# Editing a nanobody against polyhydroxyalkanoic acid synthase

The target is polyhydroxyalkanoic acid synthase from Pseudomonadota, possibly a single domain of it.

Target sequence: MAGFRVSKPYTMPVEELREAAQGLAATLEQQHGVKARWQGDSVRIKGAGVDGELSFEGGVVDVSVRLGLLASAFKGVLENEVRRYLDEYIT

Starting nanobody, numbered sequentially along the chain: QVQLVESGGGLVQAGGSLRLSCAASGFTVSLNIMYWYRQAPGKEREWVAAIIPGDGATRYADSVKGRFTISRDNAKNTVYLQMNSLKPEDTAVYYCNVKVYPDGSESESYWGQGTQVTVSA

Predicted structure:
């Protein structure tokens, strides 16, 4: 199955990061019809040919995405967008 | 089968140094986030350090910054924790940890059995 995993250490307050992740998950659910399931400082996002997990325990943001057959055509674009977001907004 | 085996713990006087090792099998250390945690008697397990895949950027808990260094040897599939300027409050069992996605299914978190570090005054 096609997919990617990216990660970035962070120094920002974990509470600020948790709030940002909660907002992103809610936006994705509303705009794209995916489902988000939280477990501690980890969220699983499924739908639209995407099965993703974001976690931020242990001082590191860890994003793992698996793509269905049709969505795999967008792997490079999605991976670049995730990397750009982490580089720009996670400190 | 994922396995993590810590070693290198022992008894050391305050101000001393130790290097812990975590030998990994069943996954590639350089492709995963590797963590060190510790647990002192009567306390909850706490995160100590992390090293990420790729360029190997690191992060440390405030209590160990400047004293501890996490590193890895990709050829030996091994992670290290160099501990300098040790203090009695560093006394704990030290664990290495990884979260992997073995079959494209849900993530699984694996822990070693731990290695005891005791720092005497």
């Amino acid at each position: 199955m096609a997919g990617f995993r990216v990660s970035k250490p962070y120094t920002m307050p974990v509470e600020e990061l948790r709030e940002a992740a909660q907002g992103l998950a809610a936006t994705l659910e509303q705009q794209h019809g995916v489902k988000a399931r939280w477990q501690g400082d980890s969220v699983r996002i499924k739908g639209a040919g995407v099965d993703g997990e974001l976690s931020f325990e242990g001082g590191v943001v860890d994003v793992s995405v698996r793509l269905g057959l049709l969505a795999s055509a967008f792997k490079g674009v999605l991976e670049n967008e995730v990397r750009r977001y982490l580089d720009e907004y996670i400190t | 089968q994922v396995q993590l085996v810590e070693s290198g713990g022992g008894l050391v006087q305050a101000g001393g140094s130790l290097r812990l090792s975590c030998a990994a099998s069943g996954f590639t250390v350089s492709l995963n986030i590797m963590y060190w945690y510790r647990q002192a008697p009567g306390k909850e397990r706490e995160w100590v350090a992390a090293i990420i895949p790729g360029d190997g950027a690191t992060r440390y808990a405030d209590s160990v910054k400047g004293r501890f260094t996490i590193s890895r040897d990709n050829a030996k599939n091994t992670v290290y924790l160099q501990m300098n300027s040790l203090k009695p409050e560093d006394t704990a069992v030290y664990y290495c940890n990884v979260k992997v996605y073995p079959d494209g299914s849900e993530s699984e978190s694996y822990w070693g059995q731990g290695t005891q570090v005791t720092v005497s005054a």

All structures and binding effects here are computed; none is measured.

## The CDR3 loop near target R66

What happens with S105A, at a CDR3 serine that only grazes the target's R66?

The modelled interface improves, and this design becomes the incumbent. The alanine packs against target D51 and R66. Nearby, binder D103 gains a salt bridge and a backbone hydrogen bond to R66, and the backbone of binder G104 bonds to target S64. The small methyl group probably lets the loop settle closer.

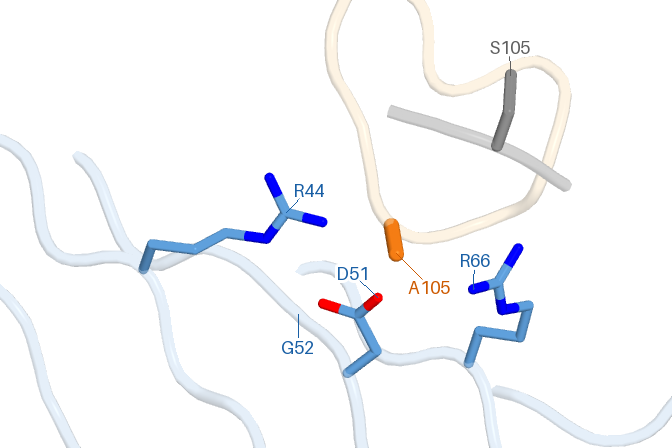
S105A beside target R44, D51 and R66, with the old binder laid onto the new pose (old side chain gray, new orange, target blue). These views use one predicted model apiece and draw its polar contacts as dashes; the text follows the consensus of the predictions, so the two can differ.

Binder D103 now holds target R66 through both charge and backbone. How does D103S fare?

It scores below the incumbent. Serine keeps neither interaction and hardly reaches R66, suggesting that the negative charge helps secure the loop.

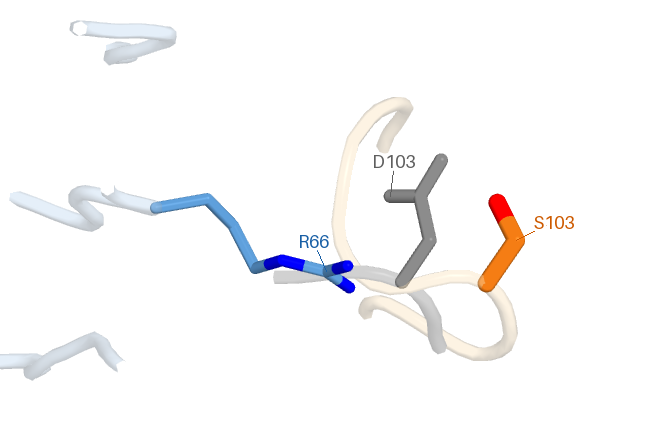
D103S beside target R66.

What about G104S, where the glycine's backbone bonds to target S64?

This edit is predicted to impair binding. The backbone bonds to target R66 instead, and binder D103 loses its salt bridge, although binder A57 gains contact with target P9. Serine seems to shift the loop without adding packing of its own.

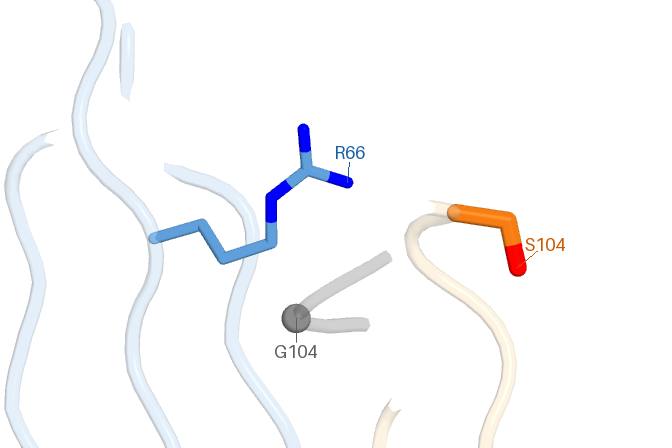
G104S beside target R66, with the old binder laid onto the new pose.

How does D103M compare with the aspartate and its two links to target R66?

The modelled interface deteriorates. Methionine finds no lasting contact, and binder G104 loses its bond to target S64. A hydrophobic chain apparently cannot replace the charge pair.

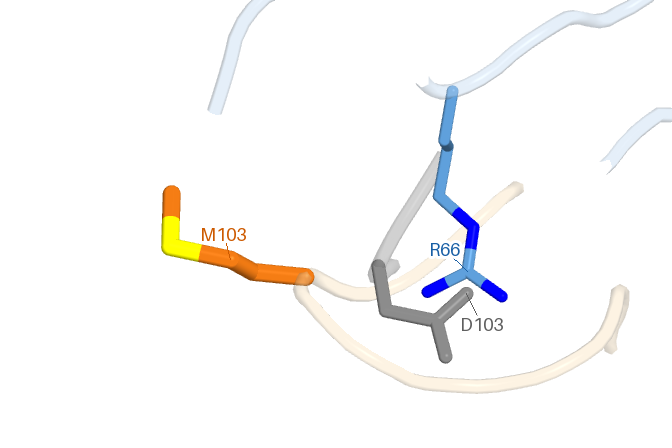
D103M beside target R66.

## CDR1 and the target loop at E57 and G58

Binder Y35 rests against target G58. What does Y35R do?

It is predicted to bind better, and the edit joins S105A in the incumbent. Arginine packs against target E57 and G58 and hydrogen-bonds to the backbone of both. Its long reach and several donor groups probably suit the loop's carbonyl oxygens.

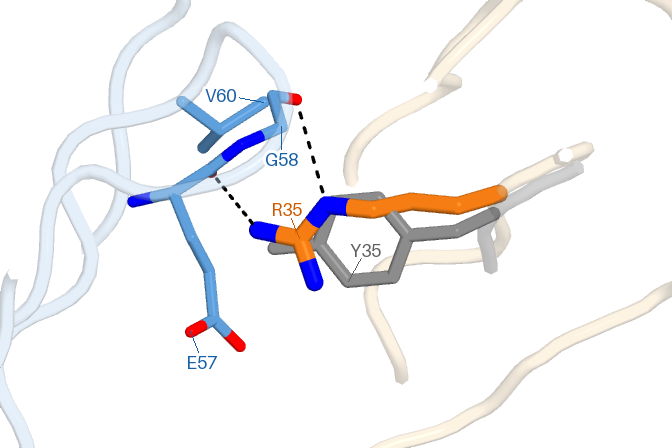
Y35R beside target E57, G58 and V60.

And if R35N replaces that arginine, with its bonds to target E57 and G58?

The design scores far below the incumbent. Asparagine makes no stable contact, and the binder's framework residue W47 loses its hydrogen bond to G58. Though polar, asparagine is probably too short to span the gap.

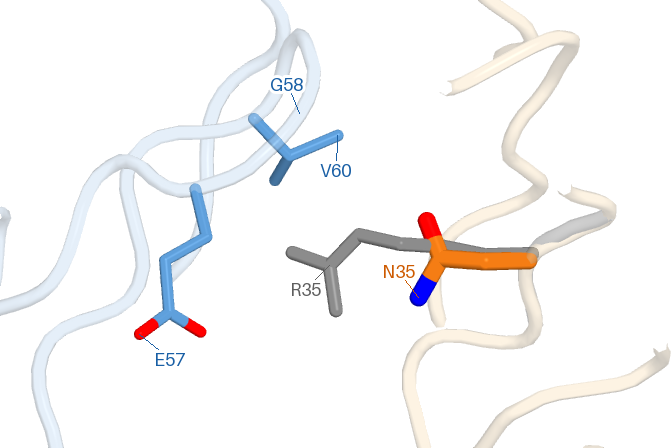
R35N beside target E57, G58 and V60.

## Around target E53 and P9

In the incumbent, S107 of CDR3 only brushes target E53. What follows from S107M?

The calculation strongly disfavors it. Methionine also just brushes E53, while binder Y101 loses its packing and hydrogen bond there, and binder K99 loses its bond to target S55. The added bulk may displace these neighbors.

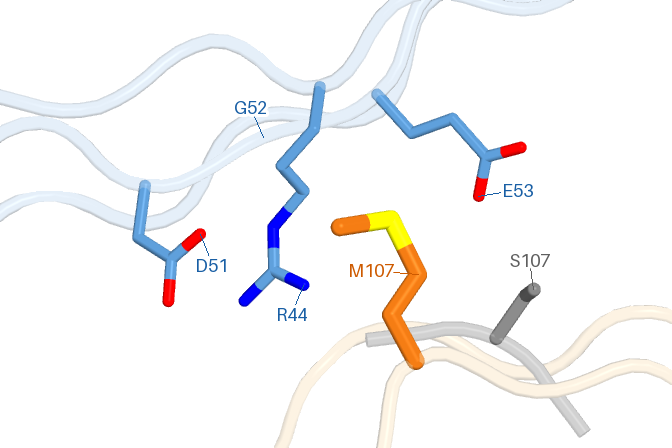
S107M beside target R44, D51 and E53.

Does A57M matter, at a CDR2 alanine lying against target P9?

Predicted binding is about the same, so the incumbent keeps alanine. Methionine touches the same proline, and its extra length finds no new partner.

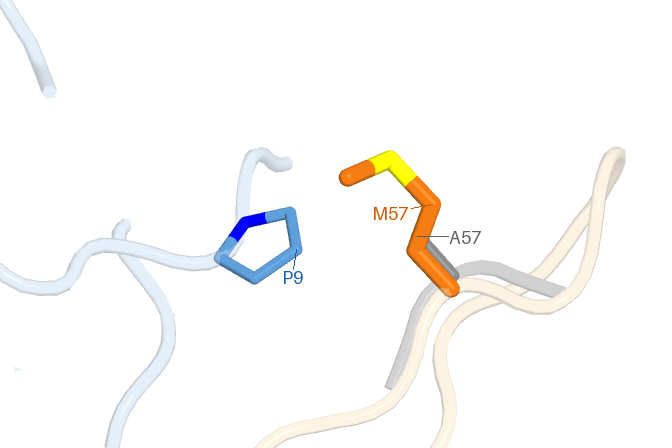
A57M beside target P9.

Binder K99 forms salt bridges with target E53 and E57, a hydrogen bond to S55 and a backbone bond to R5. What comes of K99W?

This step is predicted to impair binding severely. The variant cannot be placed reliably on the target, so its contacts are unknown. A bulky, neutral ring presumably fits poorly where lysine pairs with two acids.

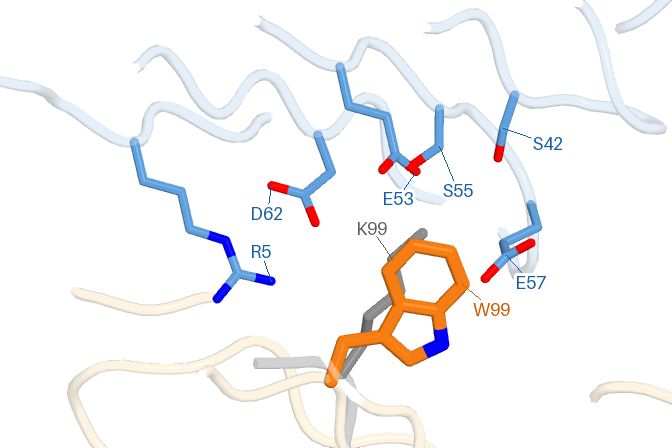
K99W laid onto the earlier design's pose, among target R5, E53, S55 and E57.

Binder Y101 lies against target R5, E53 and S64 and hydrogen-bonds to E53. How does Y101N do?

The modelled interface deteriorates sharply. Asparagine retains only faint contact with E53 and S64. It likely lacks both the ring's broad surface and the reach of its hydroxyl.

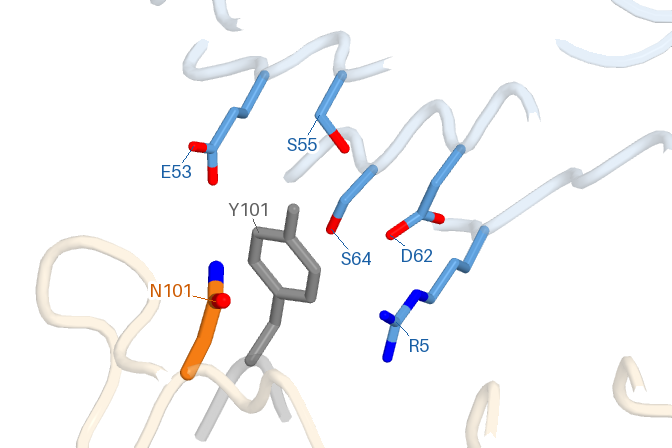
Y101N beside target R5, E53 and S64.

## CDR1 opposite target G58

What is the effect of R35L, given that the arginine packs against and bonds to target E57 and G58?

The variant is predicted to bind much worse. Leucine still touches G58 but cannot make arginine's hydrogen bonds, and a new contact between binder E106 and target R44 does not compensate. Together with R35N, this suggests that the position needs both length and hydrogen-bond donors.

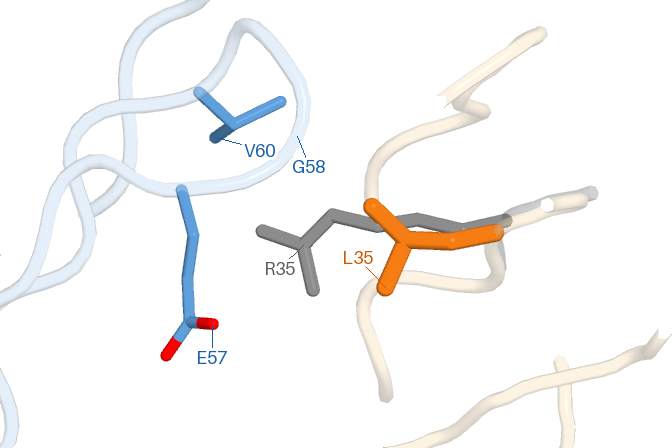
R35L beside target E57, G58 and V60.

## CDR3 along the target's strands

Where does D103Q lead, swapping the acid paired with target R66 for an amide?

It is disfavored by the calculation. Glutamine keeps the backbone bond to R66 but loses the salt bridge. All three neutral replacements fall short, which points to the charge as aspartate's contribution.

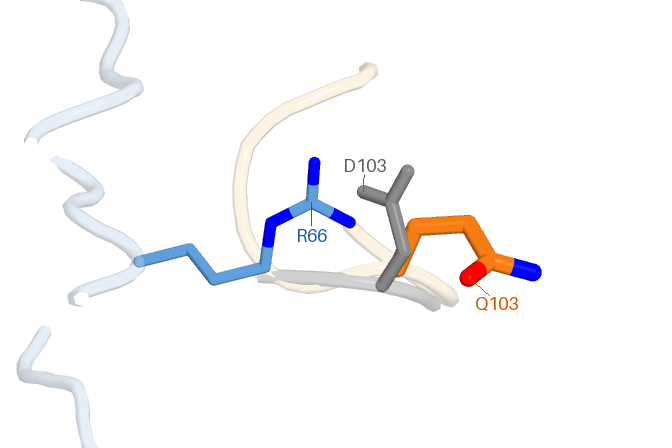
D103Q beside target R66.

Binder G104 meets target S64 through its backbone alone. What does G104L bring?

It scores above the incumbent and is carried forward. Leucine preserves that bond and adds packing against target G3 and R66. Unlike serine, it appears to cover nearby surface while leaving the loop's other contacts intact.

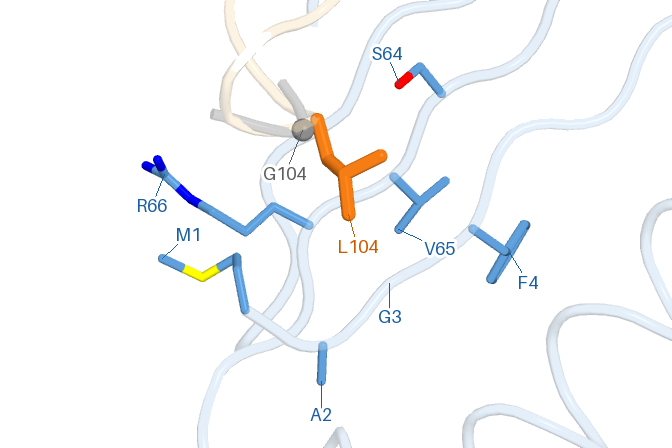
G104L beside target G3, S64 and R66.

What about V100S, at a binder valine in only marginal contact with target R5?

The design is predicted to bind worse. Serine's contact with R5 is just as marginal, and binder L104 gains packing against target M1, so the contacts do not explain the result.

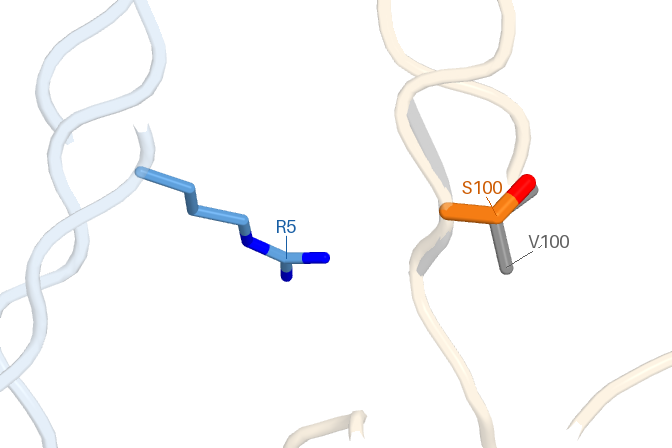
V100S beside target R5.

Binder A105 sits against target D51 and R66. How does the interface respond to A105E?

In the model, it deteriorates greatly. Glutamate trades that packing for a backbone bond to target R44, and binder S107 gains a bond to target E53. Meanwhile binder D103 loses its salt bridge, and L104 loses its hold on target G3 and S64. A larger, negative side chain near D51 plausibly pushes the loop out of place.

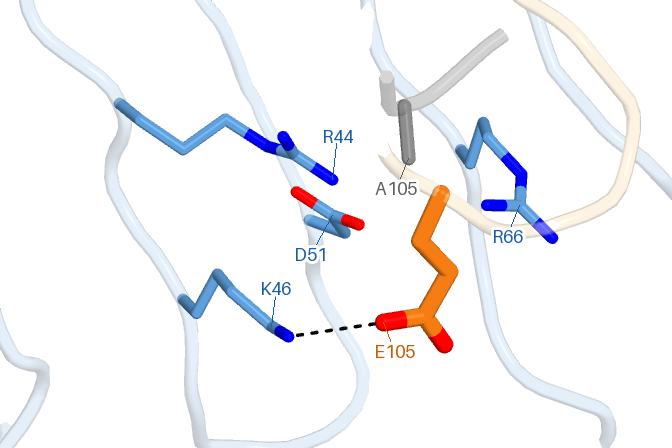
A105E beside target R44, K46, D51 and R66.

Binder L104 touches target G3 and R66 and bonds to S64. What does L104V change?

It scores far below the incumbent. Valine keeps only the R66 contact, and binder A105 loses its own packing there, although binder S107 gains a bond to target E53. Shorter and branched next to the backbone, valine may both miss G3 and distort the loop.

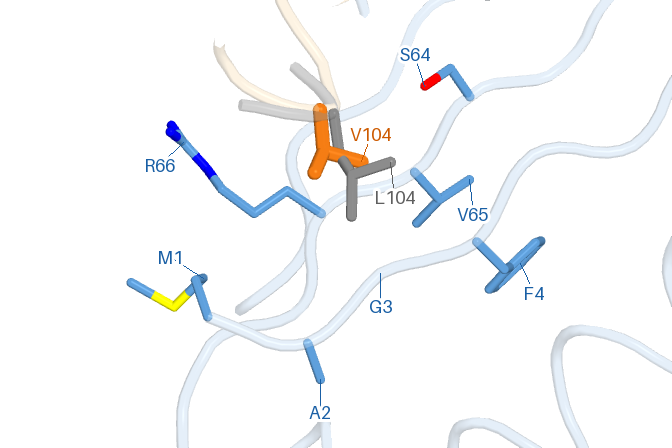
L104V beside target G3, S64 and R66.

## The whole interface

The best design combines S105A+Y35R+G104L. It is predicted to bind far better than the starting nanobody, and its interface is modelled with confidence.

Final sequence: QVQLVESGGGLVQAGGSLRLSCAASGFTVSLNIMRWYRQAPGKEREWVAAIIPGDGATRYADSVKGRFTISRDNAKNTVYLQMNSLKPEDTAVYYCNVKVYPDLAESESYWGQGTQVTVSA

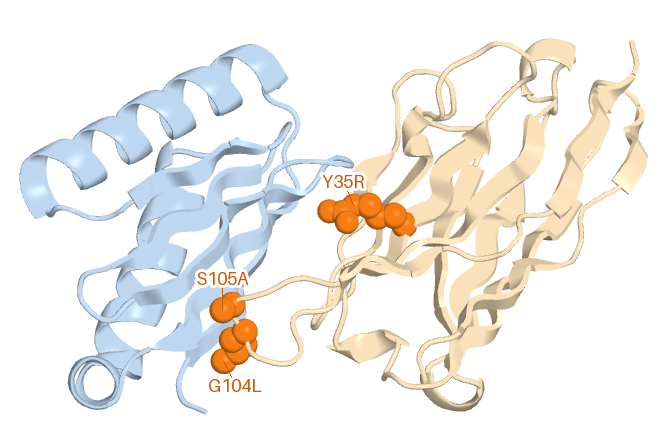
The final complex, with the target pale blue, the binder pale orange and the side chains from S105A+Y35R+G104L as orange spheres.

What does this target want from a binder?

The predictions favor a CDR3 that matches the charges on the target's strands: lysine at binder position 99 for target E53 and E57, and aspartate at 103 for target R66. Shape matters alongside charge. They favor tyrosine at 101 across target R5, E53 and S64, leucine at 104 reaching target G3 and R66, and a small alanine at 105 against target D51 and R66.

In CDR1, they favor a long hydrogen-bond donor at 35, with arginine reaching the backbone of target E57 and G58. Binder N32, I33, W47, I52, R59 and E106 also make contacts in the final model, but no step tests them.

The calculation disfavors neutral residues at binder position 103, tryptophan at 99, shorter side chains at 35 or 101, serine or valine at 104, and glutamate at 105. Light contact does not make a position free to change: A57M is tolerated, but V100S and especially S107M are predicted to impair binding.